Student: The target is a LuxR C-terminal-related transcriptional regulator from Nocardia: MAALAVAHPEDGTALFEQALAVPGAQRWVFDRARIELLYGEHLRRVRATTAARLHLSTAATSFTELRATPWIRRTQAELRAAGETVPSEGSDALTARERSVAELAAAGMTNKQIGEQLFLSARTVSTHLHHVFHKLGITRRGALRDALDRTADR

The starting minibinder is: SSELEKVLISMGLDEEKAKKLVEVLIEGDDFEELIEALFIVREKIKENPEFGKELLKELDKMYENDEVDDIMYAVFKEEIKYYLAEN

Here is the predicted structure of the unmutated complex.
Amino acid sequence: MAALAVAHPEDGTALFEQALAVPGAQRWVFDRARIELLYGEHLRRVRATTAARLHLSTAATSFTELRATPWIRRTQAELRAAGETVPSEGSDALTARERSVAELAAAGMTNKQIGEQLFLSARTVSTHLHHVFHKLGITRRGALRDALDRTADR
Amino acid sequence: SSELEKVLISMGLDEEKAKKLVEVLIEGDDFEELIEALFIVREKIKENPEFGKELLKELDKMYENDEVDDIMYAVFKEEIKYYLAEN
Repeated sequence: MAALAVAHPEDGTALFEQALAVPGAQRWVFDRARIELLYGEHLRRVRATTAARLHLSTAATSFTELRATPWIRRTQAELRAAGETVPSEGSDALTARERSVAELAAAGMTNKQIGEQLFLSARTVSTHLHHVFHKLGITRRGALRDALDRTADR
Repeated sequence: SSELEKVLISMGLDEEKAKKLVEVLIEGDDFEELIEALFIVREKIKENPEFGKELLKELDKMYENDEVDDIMYAVFKEEIKYYLAEN
């Protein structure tokens, strides 16, 4: 695997250009890892730390394979912060509002439709869903139905 | 929402891809589609950085109107700013 240049940036320009010439899969891995890191950082800021750690760990793996040392360091710092972040007060259980939003989303309704039905803005619906994803330990809207069924058994 | 879609189309995204990206930014429901679209957007911004500035302008308008998912907004905006800084 072609390594990204880890030398001093001013010294590594030609190496970066050679690495950037690598066919799309390597470029995709690096670009994806940066986006994964960014997504994880923002998930941590809204206290969705379980989801954050998932994306940050994915980024860390990719940066390690690429030997992108500055990015590895940044991602590990975020992982440490995500492991040290106190979860939101209120528990892992869904609130009544969160359950209402989650059930409607699982039925295929858009954020706007849910908001119209529950008298919430689409933005408020989105915020509830990110907390639902965190509490249910899922990363995709498509996983809601199965996750809700597991919670209902309890 | 149609203004952000128009900018994306003018940059060279096909109409279906542009519409899907806007939908993802609004609904926050497809991280994989966001990544794929950002890769295309990066290449278009390298060709003409003014597209990145126009995207940020229209994205901010949608955010001010409470039309986009908060995290998708933050990720998309920070990535576009990153792409602009590359140039």

How does it sit?

Tutor: Binder helices 3 and 5 lie against a helical patch including the target's W28, I35, L38, Y39 and H42, with salt bridges to its D31, R32 and R34. Binder residues around E27 and D69 also reach the target's C-terminal region. All structures and outcomes here are computed, not measured.

Student: How does Y82→N change affinity for the target?

Tutor: It lowers predicted affinity. In helix 5, Y82 rests against the target's R34 and W71, whereas asparagine only grazes R34, so the ring's broad surface probably matters.

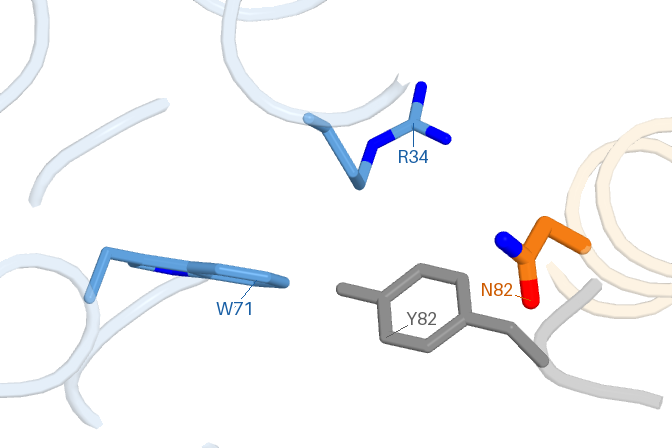
Y82→N beside target R34 and W71, with the old side chain gray, the new one orange and target residues blue. Here and below, any dashes link polar atoms that lie close in one sampled model; the text counts only contacts that most of the models share.

Student: True or false: E27→T with E79→W would cost some binding.

Tutor: True, much of the predicted binding is lost. E27 in helix 2 hydrogen-bonds to the target's N111 and R141, and E79 in helix 5 pairs with its R34. The mutant has no reliable placement, and either substitution could be responsible.

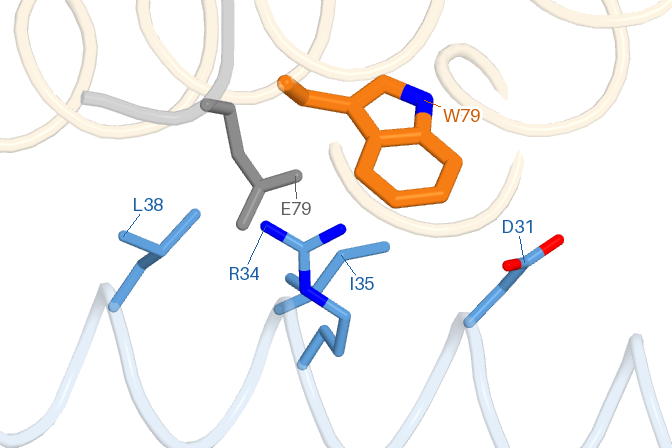
E79→W near target R34, I35 and L38.

Student: Is binding enhanced by A74→R?

Tutor: No, it is predicted to be essentially unaltered. This helix 5 position keeps its contact with the target's H42, but arginine brings positive charge near the target's R45. A backbone hydrogen bond from binder E27 to target N111 also disappears. The starting design remains the parent.

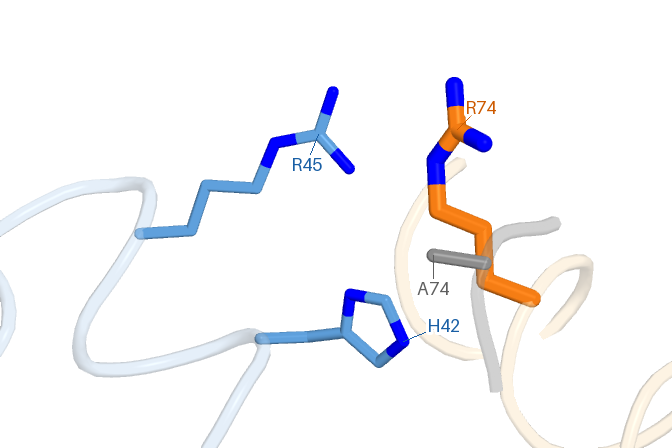
A74→R beside target H42 and R45.

Student: What does F39→K do to affinity?

Tutor: Predicted affinity falls sharply. F39 in helix 3 lies against the target's W28 and D31, and the mutant finds no convincing pose. Lysine could in principle pair with that aspartate, so hydrophobic packing seems more important here.

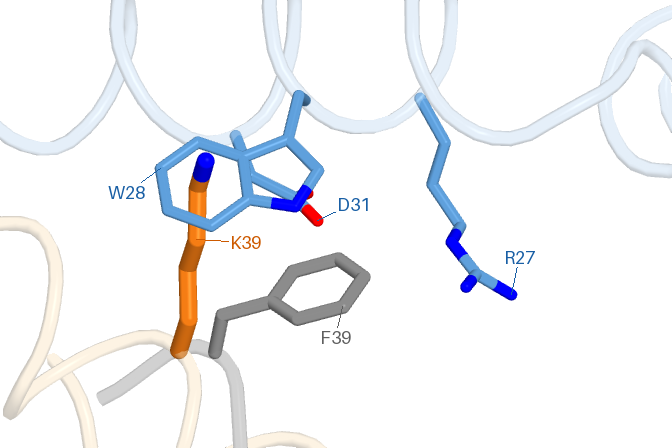
F39→K overlaid on the parent's pose, near target R27, W28 and D31.

Student: True or false: I71→H would weaken binding.

Tutor: True, as modelled. I71 in helix 5 nestles among the target's Y39, H42, L43 and H130. A polar ring probably suits that partly oily site less well, though the mutant's placement is uncertain.

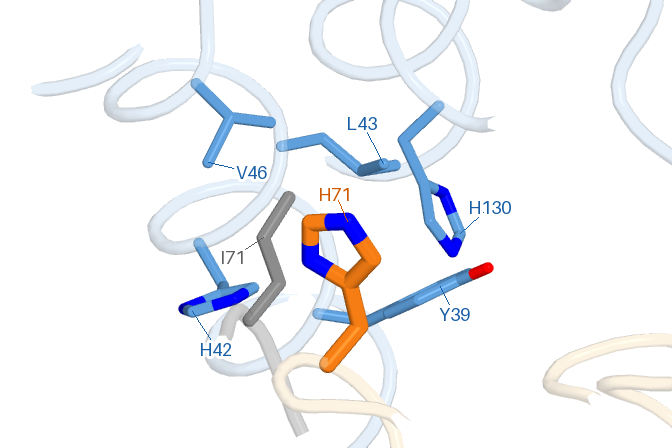
I71→H among target Y39, H42, L43 and H130.

Student: Does L38→E with D69→E enhance binding?

Tutor: No, predicted binding is greatly diminished, with no dependable pose. Binder L38 in helix 3 touches target I35, and the loop residue D69 hydrogen-bonds to target S126 and H130. Charge against isoleucine may be costly, but so may lengthening the loop's side chain.

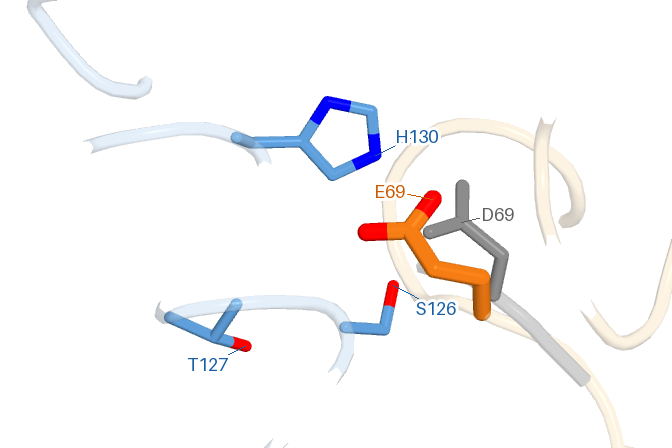
D69→E overlaid on the parent's pose, near target S126, T127 and H130.

Student: How do F39→L and Y63→H change affinity?

Tutor: They leave expected affinity about the same, so neither is kept. Leucine preserves the contacts with target W28 and D31, suggesting that an aromatic ring is optional. In helix 4, histidine gives up tyrosine's hydrogen bond to target R123 and merely brushes it.

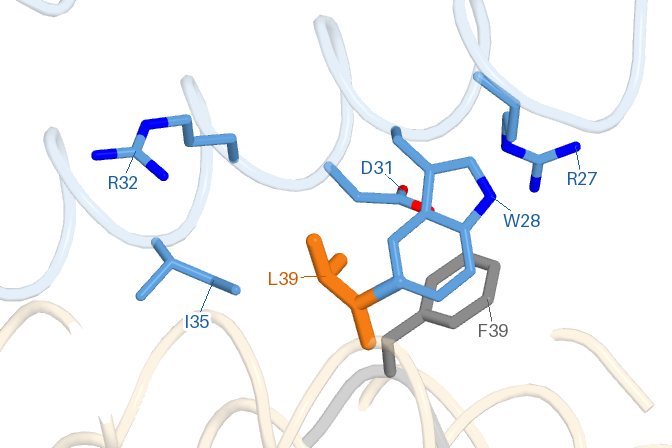
F39→L beside target W28, D31, R32 and I35.

Student: True or false: F39→N with D70→Y would cost binding.

Tutor: True, the predicted loss is large, and the pose is unresolved. Asparagine puts a polar group at the position facing target W28, while tyrosine removes the helix 5 salt bridge to target R123. That fits a hydrophobic preference at binder position 39 without isolating it.

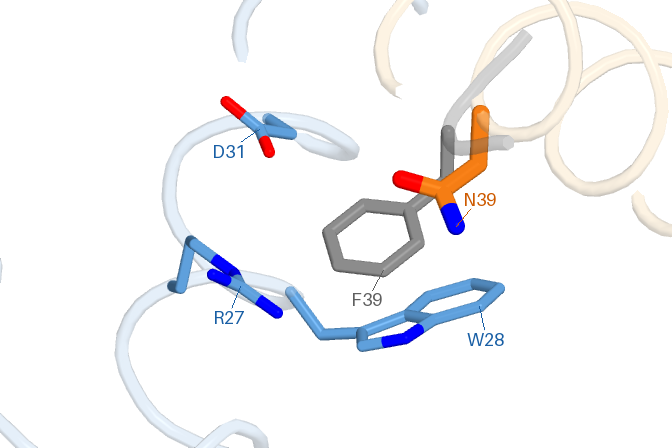
F39→N overlaid on the parent's pose, near target R27, W28 and D31.

Student: Is binding enhanced by V75→W?

Tutor: No, computed binding drops steeply. V75 in helix 5 fits against the target's L38 and Y39. The mutant cannot be placed reliably, probably because tryptophan is too bulky for that space.

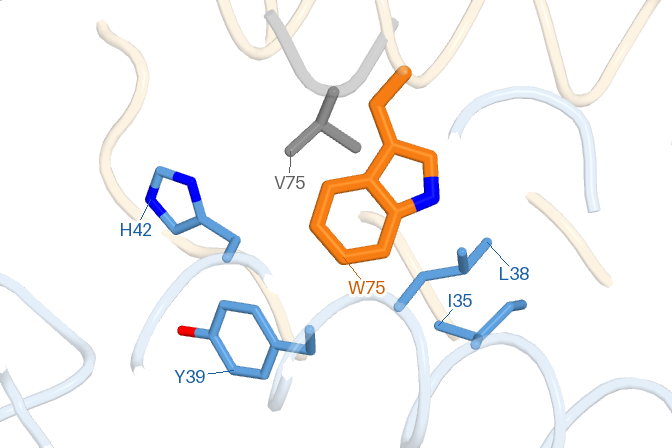
V75→W among target I35, L38, Y39 and H42.

Student: How does affinity respond to R42→P with E78→D?

Tutor: It is predicted to fall a long way, leaving no trustworthy pose. Binder R42 forms a salt bridge with target D31, and E78 leans on target L38. Proline may distort helix 3 and aspartate may lack reach, but their effects cannot be separated.

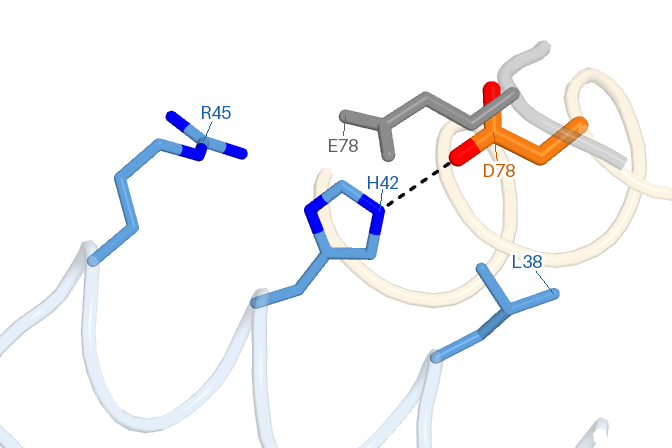
E78→D near target L38, H42 and R45.

Student: True or false: Y83→T would cost some binding.

Tutor: False; it gains a great deal of predicted binding and becomes the parent. Y83 in helix 5 only skims the target's R34 and I35, and threonine makes no lasting contact. Elsewhere, binder L34 now meets target Y39 and binder I71 meets target V46, while E27 loses its backbone hydrogen bond to target N111 and E79 its contact with target L38. Removing the ring may let the helices settle better, though the local contacts don't explain the gain.

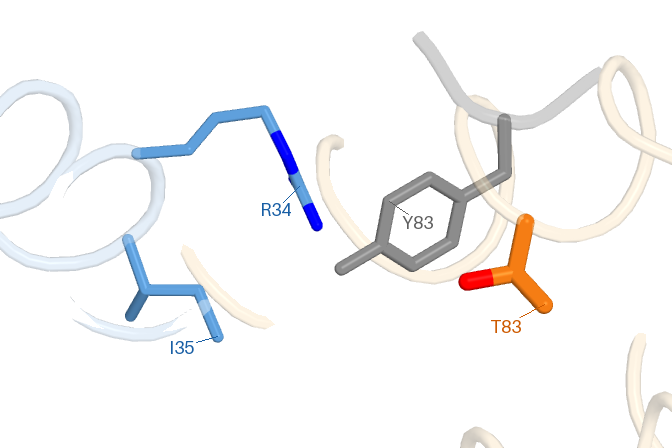
Y83→T near target R34 and I35.

Student: Does adding F31→M and A74→V enhance binding?

Tutor: No, modelled binding is much diminished and the placement unclear. F31 in helix 3 contacts the target's R32, I35, E36, Y39 and H55, and A74 touches its H42. Methionine is more flexible and valine is less suited to a helix, so either could hurt.

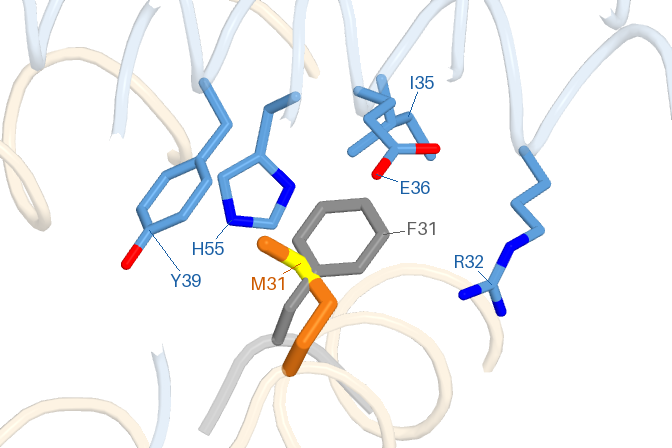
F31→M overlaid on the parent's pose, among target R32, I35, E36, Y39 and H55.

Student: How do I26→K and F31→I change affinity?

Tutor: They raise predicted affinity, and both join the parent. I26 in helix 2 hardly reaches target N111, and lysine holds no steady contact. I31 keeps the target's E36, Y39 and H55 but lets go of its R32 and I35. The binder shifts, bringing its L34, F39 and V75 against target I35, R32 and H42 respectively, while its E27 and D29 lose packing in the target's C-terminal region. A smaller side chain at 31 may allow that reseating, but neither substitution is tested alone.

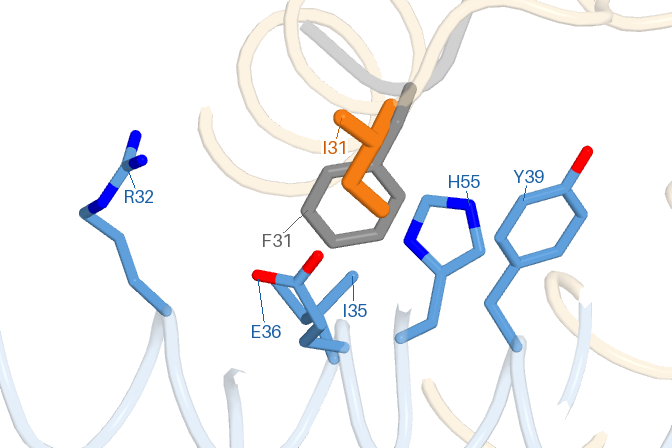
F31→I among target R32, I35, E36, Y39 and H55.

Student: True or false: E78→Y with E79→M would cost binding.

Tutor: True, a heavy loss is predicted, with no settled pose. In the parent, E78 touches target L38 and hydrogen-bonds to target H42, while E79 pairs with target R34. Losing either carboxylate could contribute.

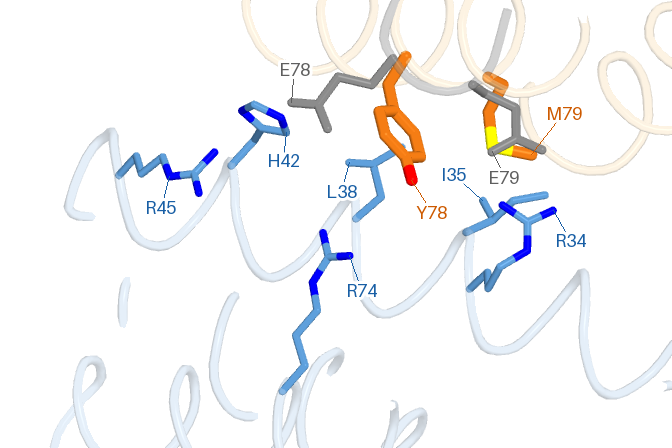
E78→Y and E79→M overlaid on the parent's pose, near target R34, L38 and H42.

Student: Is binding enhanced by E78→L alone?

Tutor: No, it is predicted to be far weaker, and the pose is doubtful. Leucine would remove a like charge near target E41 and could still touch target L38, but it cannot hydrogen-bond to target H42. That polar contact probably outweighs the repulsion.

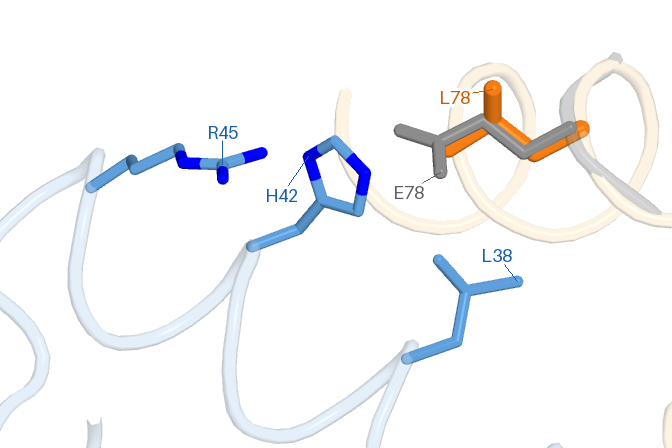
E78→L overlaid on the parent's pose, near target L38, H42 and R45.

Student: How does R42→S change affinity?

Tutor: It lowers expected affinity. Arginine bridges to target D31, despite the positive target R34 nearby, whereas serine makes no stable contact. The binder shifts: its E27 regains contacts with target T110, N111 and R141, but its I31 leaves target E36 and H55, and its L34 leaves target I35. The bridge may help hold helix 3 in register.

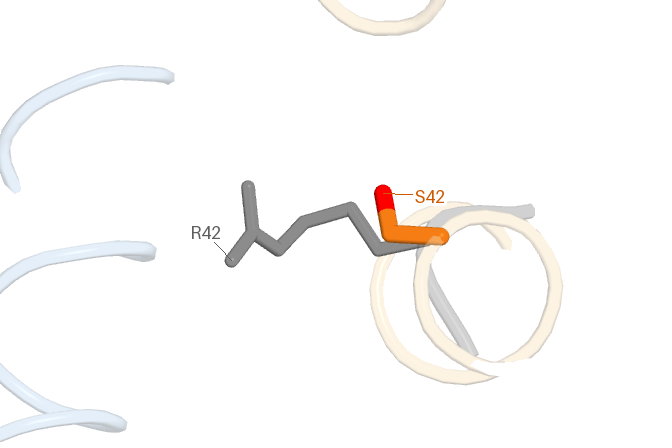
R42→S, with the parent overlaid on the mutant's pose.

Student: Which design comes out best overall?

Tutor: The one carrying Y83→T, I26→K and F31→I, which has a confidently modelled interface and is predicted to bind far better than the start: SSELEKVLISMGLDEEKAKKLVEVLKEGDDIEELIEALFIVREKIKENPEFGKELLKELDKMYENDEVDDIMYAVFKEEIKYTLAEN

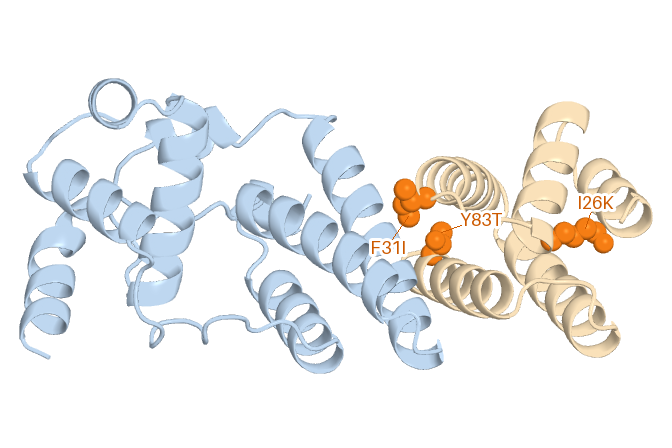
The final complex, with the target pale blue, the binder pale orange and the side chains from I26→K, F31→I and Y83→T as orange spheres.

Student: So what does this target want from a binder?

Tutor: The predictions favor a hydrophobic face, built from binder I31, L34, I35, L38, F39, I71, M72 and V75, covering the target's W28, I35, L38, Y39 and H42. On the binder, they favor phenylalanine or leucine at 39, a nonpolar residue at 71, a compact one at 75, tyrosine over asparagine at 82 and threonine over tyrosine at 83. Around that face, binder E32, R42 and E79 pair with target R32, D31 and R34, and binder E78 hydrogen-bonds to target H42. The things to avoid are polar side chains at binder positions 39 and 71, bulk at 75, and giving up the arginine at 42 or the glutamate at 78.